Designing a minibinder against a DJ-1/PfpI domain protein

A lone tryptophan, set in a helix beside a tyrosine and near two leucines, marked the binding site on this DJ-1/PfpI domain-containing protein from Dactylosporangium. Structures were predicted and binding changes judged by a computed score, with nothing measured at the bench.

Target sequence, possibly one domain of the protein: MSLSNRSIVVFAFDGYQELEFWYPVLRAREEGAEVKVVAPGDGPCESHLGYPILGDTVPDEVVSEDVDALVVPGTVTGRPAVSDEQVALLRRLRAAEVPIFASGSGAHLVRELVLDVDPDRVAVDADALPSLFTRLRTELAG

Starting binder, 77 residues: MRREFERLIEEMRESDDKAYVILLGLKAILDGVLDEEEAEEVFDILEEVAKNRPSWRPYIRRLRRFIRRLFRRRRRR

In silico complex, binder last:
Amino acid sequence: MSLSNRSIVVFAFDGYQELEFWYPVLRAREEGAEVKVVAPGDGPCESHLGYPILGDTVPDEVVSEDVDALVVPGTVTGRPAVSDEQVALLRRLRAAEVPIFASGSGAHLVRELVLDVDPDRVAVDADALPSLFTRLRTELAG
Amino acid sequence: MRREFERLIEEMRESDDKAYVILLGLKAILDGVLDEEEAEEVFDILEEVAKNRPSWRPYIRRLRRFIRRLFRRRRRR
Repeated sequence: MSLSNRSIVVFAFDGYQELEFWYPVLRAREEGAEVKVVAPGDGPCESHLGYPILGDTVPDEVVSEDVDALVVPGTVTGRPAVSDEQVALLRRLRAAEVPIFASGSGAHLVRELVLDVDPDRVAVDADALPSLFTRLRTELAG
Repeated sequence: MRREFERLIEEMRESDDKAYVILLGLKAILDGVLDEEEAEEVFDILEEVAKNRPSWRPYIRRLRRFIRRLFRRRRRR
């Protein structure tokens, strides 16, 4: 599997866009990656359709040396409701030079918080999710 | 049956790229453009395409149950 022994963190937000969240999660797991979902708090997040998820861990417990990539999906309406703890984690991962991939309003959020967003690591809509995943796989495969 | 739906089904059944088929079907379901019968036909294809994909099959089955609940709630109103 092309992502065996890779660890990927995916942010969750309330109102998450279903494909922007699940496509990278399910594709990465299929390629052998460990995927950890990090939500704003301890409670569930719901998609724009109401489909619930729980985070696998909290932001403060993520060790940046253990992370090979961060994925920041968007929400259907508005700006993602990012927590202070998620912001701190994003900044730690950026400082450790962990590549950040983002989609939709998640990409706007990343641009507001950090300055080093590679446009090839951004999916503007759901149609671009396969290309985004291909770029992620290429960067992480070894 | 709508022509747009027939084109969707034809493309899902003809494509050799199974990850593409999954994305295409999920987009149609999640965009809310399908009626209940159409959504069920799309889910039939999705479950067949994903039957040997252990990452995807549980998600597709859970989503199918969730979408069925949404259609039941709409009928009660």

That tryptophan, the target's Trp22, lay among Leu19, Tyr23 and Leu26, with the acidic Glu18, Glu30 and Asp127 around them. The binder's second helix covered the target's Leu19, while its fourth ran from the target's Glu30 to Leu49, Gly50 and Tyr51. Each round made one edit to the parent, the best binder up to that point.

Round 1 tried L63R in the binder's fourth helix, where Leu63 only grazed the target's Glu18. Predicted affinity was essentially unchanged, and the parent was retained. The arginine formed a salt bridge with Glu18 and lay against the target's Tyr51, hydrogen bonding to it. The cost of taking a charged group out of water may have offset these gains.

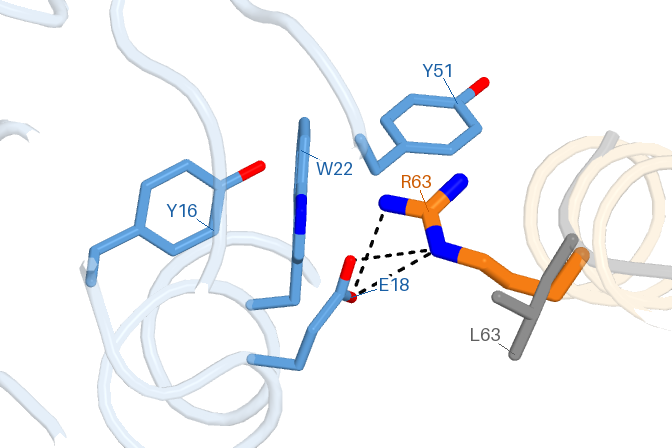
L63R, with the old side chain in gray, the new one in orange and the target's Tyr16, Glu18, Trp22 and Tyr51 in blue. Each close-up shows one of several predicted models, with close polar atoms joined by dashes; the text goes by what most predictions agree on, which may be fewer bonds.

In round 2, L23F replaced a second-helix leucine that rested on the target's Leu19, Tyr23 and Pro130. Predicted affinity increased greatly, and the edit was carried forward. Phe23 kept those contacts and also reached the target's Ala126 and Asp127, probably filling the space between two target helices more completely. The binder's Arg53 also no longer sat near the like-charged target Arg27.

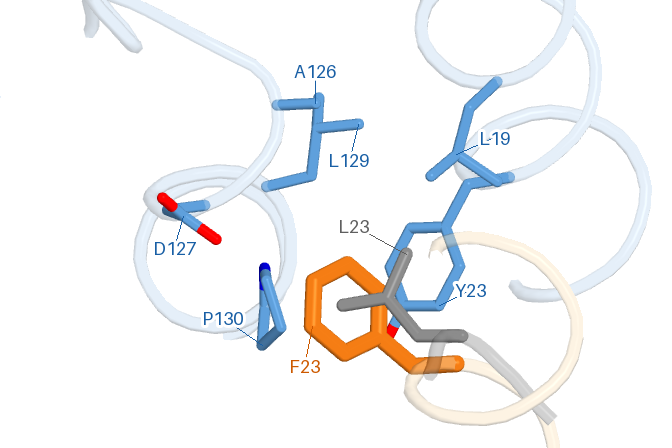
L23F among the target's Leu19, Tyr23, Ala126, Asp127 and Pro130.

Round 3 made the same substitution a turn along, L26F, where the binder's Leu26 touched the target's Leu19. This design was inferior by the score and was dropped. The ring retained Leu19 and added the target's Trp22, and the binder's Arg53 settled against the target's Glu30. Added contacts did not explain the decline, though the ring may have fitted awkwardly.

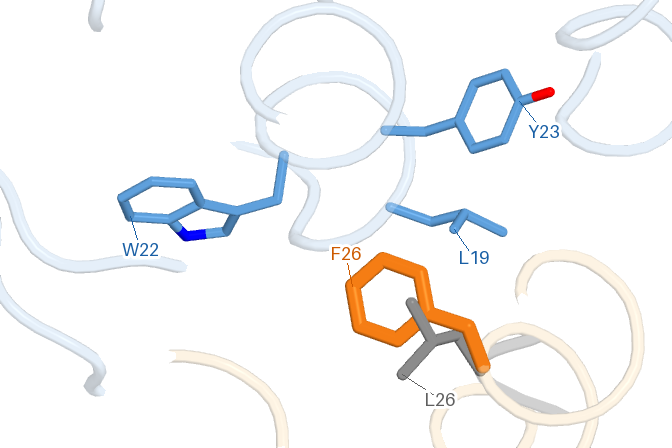
L26F beside the target's Leu19, Trp22 and Tyr23.

Round 4, F23R, exchanged the binder's ring lying among the target's Leu19, Tyr23, Ala126, Asp127 and Pro130 for arginine. Predicted affinity decreased sharply, so Phe23 stayed. The binder could not be placed reliably, leaving no new contacts to interpret. This largely nonpolar hollow presumably suited a charged side chain poorly, even with Asp127 nearby.

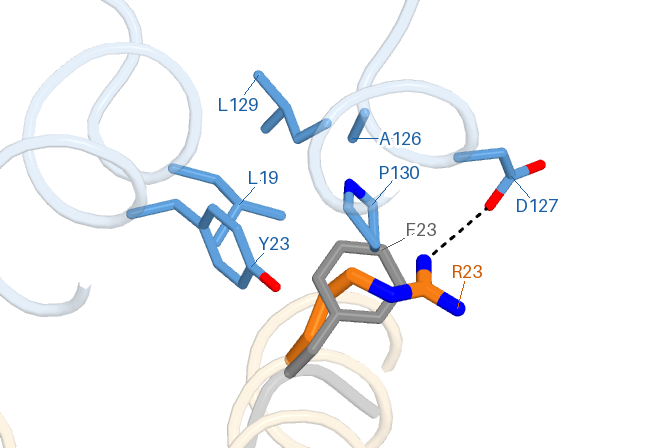
F23R with the target's Leu19, Tyr23, Ala126, Asp127 and Pro130.

In round 5, K27I replaced a second-helix lysine that lay along the target's Leu19, Ala126 and Asp127 and formed a salt bridge with the aspartate. Predicted affinity decreased, and the parent stood. Isoleucine reached only Leu19, the binder's Phe23 lost its contact with that residue, and the binder's Arg53 again approached the target's Arg27. Lysine's reach and positive charge probably both mattered.

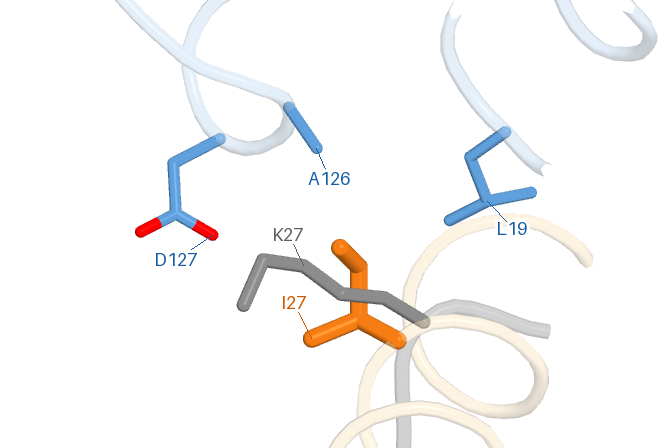
K27I near the target's Leu19, Ala126 and Asp127.

Round 6 tested W56R in the fourth helix. The binder's Trp56 sat against the target's Tyr23, Leu26 and Arg27 and hydrogen bonded to its Glu30. The variant was far inferior by the score and was discarded. No trustworthy bound arrangement emerged. Losing a broad aromatic face while bringing a positive charge toward Arg27 was a plausible cause.

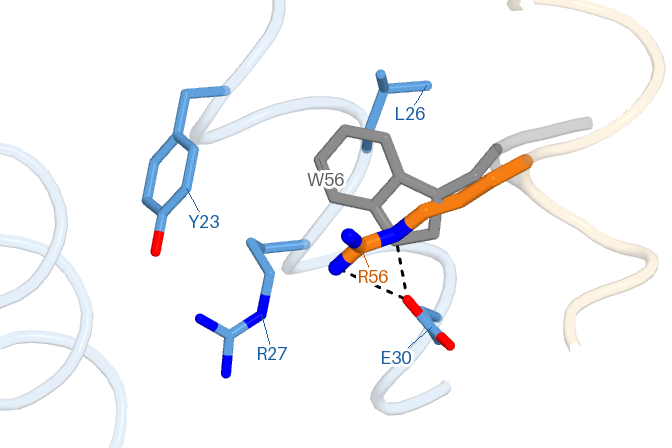
W56R beside the target's Tyr23, Leu26, Arg27 and Glu30.

Round 7, L30V, shortened a second-helix leucine that contacted the target's Glu18 and Leu19. Predicted affinity increased, and this design became the parent. Of those two contacts, Val30 retained only Glu18. The contacts did not account for the gain, but a smaller side chain may have let the helix seat more comfortably.

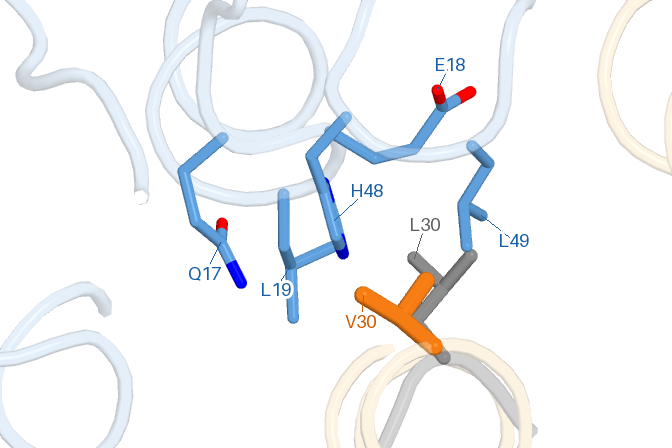
L30V facing the target's Gln17, Glu18, Leu19, His48 and Leu49.

In round 8, V30Y put tyrosine in place of that valine against the target's Glu18. A large decrease in predicted affinity followed, and valine was kept. Tyr30 touched the target's Glu18, Leu19 and Leu49, but the binder's Phe66 came away from the target's Tyr51. The order of valine, then leucine, then tyrosine suggested that room here was limited.

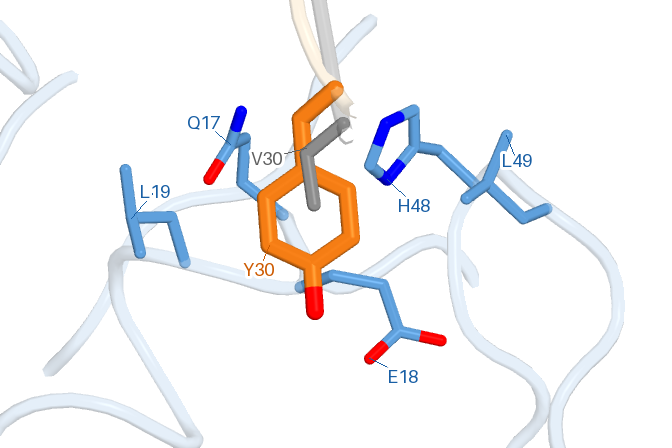
V30Y facing the target's Gln17, Glu18, Leu19, His48 and Leu49.

Round 9 made Y59L in the fourth helix, where the binder's Tyr59 hydrogen bonded to the target's Glu18 and leaned on its Trp22 and Leu26. By the score, the result was far inferior, and Tyr59 remained. Leucine kept both nonpolar contacts and touched the target's Tyr51, but could not bond to Glu18. The binder's Ser55 also lost its hydrogen bond to the backbone of the target's Leu26. Tyrosine's combination of ring and hydroxyl likely helped position this helix.

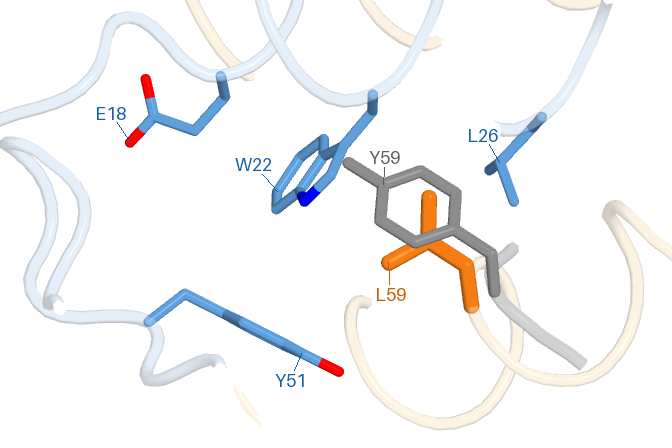
Y59L with the target's Glu18, Trp22, Leu26 and Tyr51.

Round 10 returned to the binder's Leu63, still just brushing the target's Glu18, with L63F. The design was superior by the score and became the parent. Phe63 nestled against the target's Glu18, Leu49 and Tyr51. It apparently filled space that leucine had left open, without the cost of partly burying a charge as arginine had done.

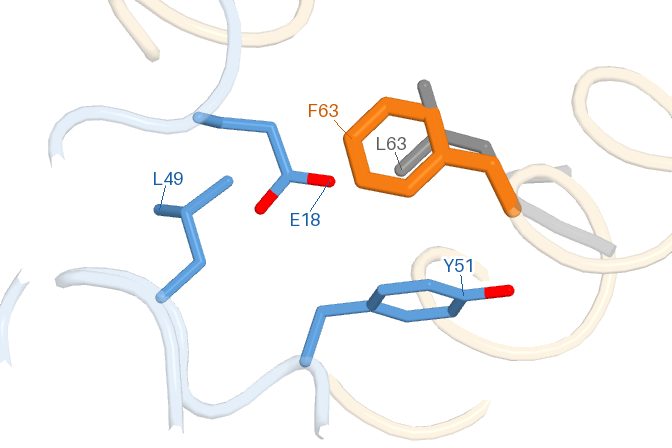
L63F beside the target's Glu18, Leu49 and Tyr51.

In round 11, D35S changed an aspartate in a binder loop that had no lasting contact with the target. Predicted affinity held level, and the edit was not adopted. Serine made no steady contact either, so the charge here probably mattered little to the interface.

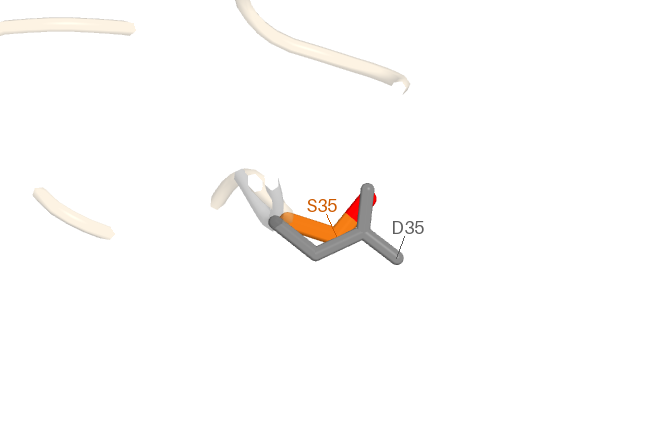
D35S, with no target residue close enough to show.

Round 12, F66V, replaced a fourth-helix ring lying across the target's Leu49, Gly50 and Tyr51. The score was about the same, and the parent stayed. Valine held only Tyr51, and the binder's Phe23 lost the target's Leu19. However, the binder's Arg62 gained contact with the target's Tyr51 and Pro52, and the binder's Leu70 with Leu49, which may have compensated.

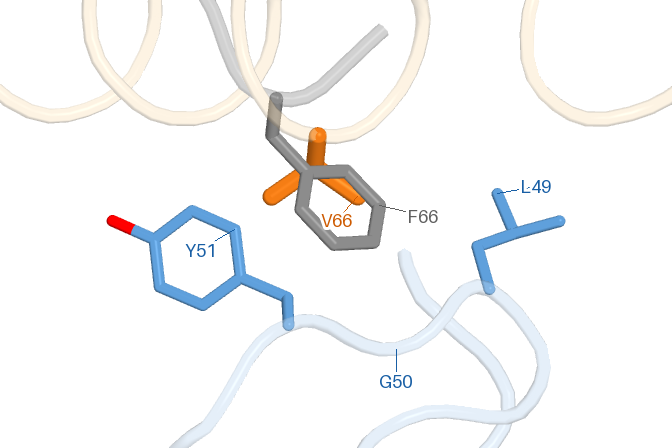
F66V over the target's Leu49, Gly50 and Tyr51.

Round 13 made R2S near the binder's amino terminus, where Arg2 had no regular partner on the target. With predicted affinity much the same, the parent was kept. Serine found no partner either, consistent with a position outside the interface.

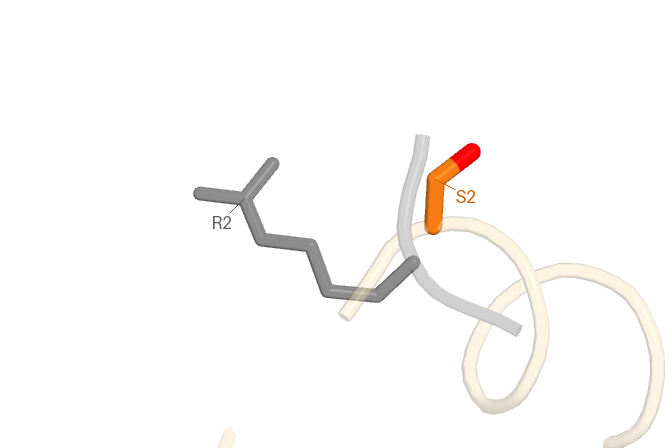
R2S, with no target residue within drawing range.

In round 14, V21I enlarged a second-helix valine that did not consistently touch the target. The variant was comparable by the score and was set aside. Ile21 was likewise unengaged, probably because it faced away from the binding surface.

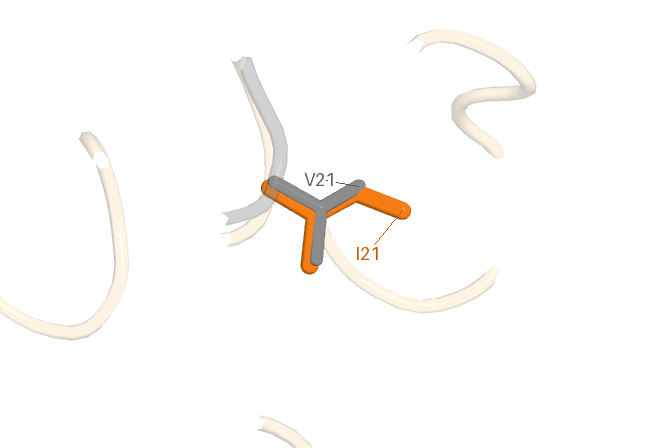
V21I, with no target residue near enough to draw.

Round 15, E41K, reversed the charge of a third-helix glutamate that lacked any stable target contact. Predicted affinity hardly moved, and Glu41 stayed. The lysine formed no lasting interaction, presumably lying too far from the target's acidic residues.

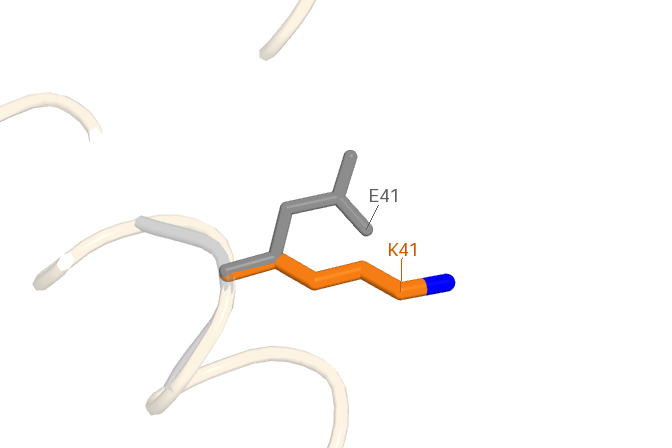
E41K, with no target residue close enough to appear.

Round 16 tried F66H at the binder's ring covering the target's Leu49, Gly50 and Tyr51. It was on a par with the parent by the score and was not carried forward. Histidine lay on Gly50 and Tyr51 and hydrogen bonded to the backbone of Leu49, while the binder's Arg62 gained contact with Tyr51. Together with the valine result, this suggested an edge position where different contacts could substitute for each other.

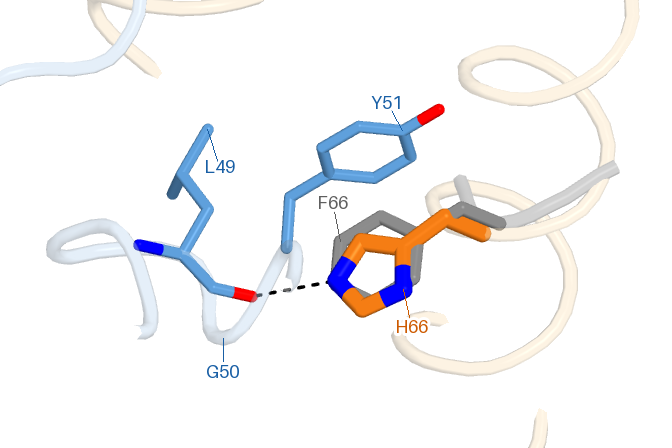
F66H over the target's Leu49, Gly50 and Tyr51.

In round 17, S55D altered the loop serine just before the binder's fourth helix, which hydrogen bonded to the backbone of the target's Leu26 and touched its Arg29 and Glu30. Predicted affinity showed no clear change, so serine remained. Aspartate kept both contacts but lost the hydrogen bond, implying that this bond alone contributed little.

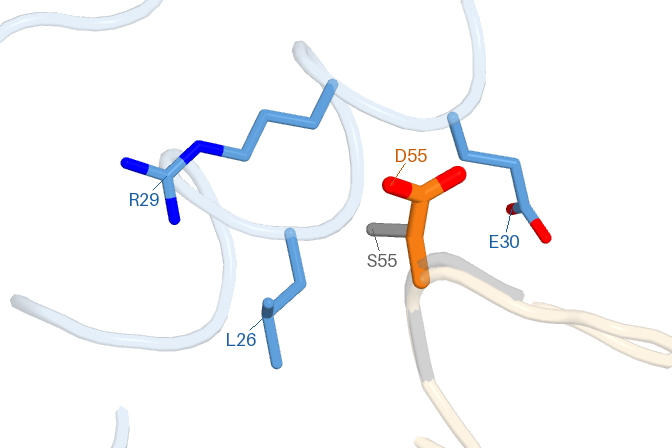
S55D near the target's Leu26, Arg29 and Glu30.

Round 18, W56Y, replaced the binder's tryptophan that lay on the target's Tyr23, Leu26 and Arg27 and bonded to its Glu30. The two designs were about equal by the score, and the parent stood. Tyrosine touched Leu26 and Glu30, and the binder's Arg53 also settled against Glu30. The binder's Ser55 shifted its hydrogen bonding along the target backbone, from Leu26 to Arg29 and Glu30. Unlike arginine, a smaller uncharged ring seemed sufficient once its neighbors adjusted.

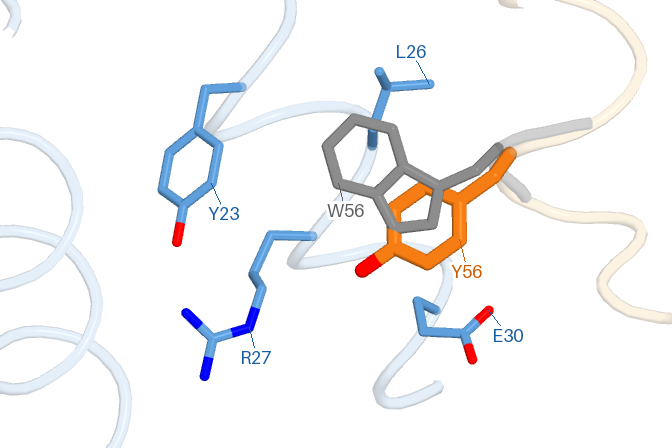
W56Y beside the target's Tyr23, Leu26, Arg27 and Glu30.

The best design carried L23F, L30V and L63F. It was far superior to the starting binder by the score, and its interface was predicted with confidence.

Final binder: MRREFERLIEEMRESDDKAYVIFLGLKAIVDGVLDEEEAEEVFDILEEVAKNRPSWRPYIRRFRRFIRRLFRRRRRR

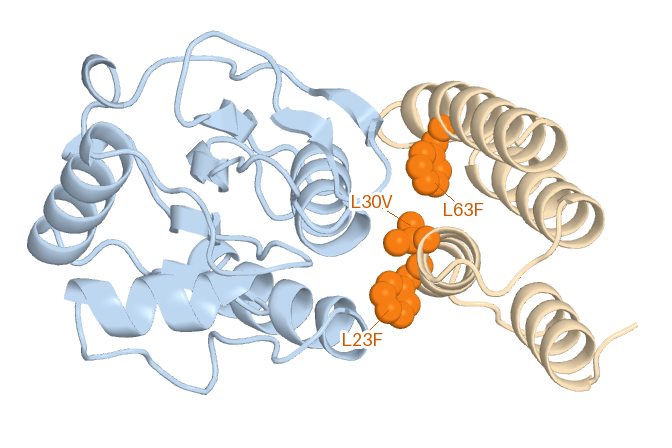
The final complex, with the target in pale blue, the binder in pale orange and the side chains changed by L23F, L30V and L63F as orange spheres.

Overall, the predictions favored aromatic side chains at four binder positions: phenylalanine at 23 between the target's Tyr23 and Pro130, tryptophan or tyrosine at 56 over its Leu26, tyrosine at 59 spanning its Trp22 and Glu18, and phenylalanine at 63 against its Leu49 and Tyr51. They also favored the binder's Lys27 paired with the target's Asp127, along with leucine at binder position 26 and a compact valine at 30. Binder positions 55 and 66 tolerated the edits tried, as did those away from the interface. The changes to avoid in the binder were arginine at 23 or 56, bulky rings at 26 or 30, and aliphatic replacements at 27 or 59 that gave up the polar links to the target's Asp127 and Glu18.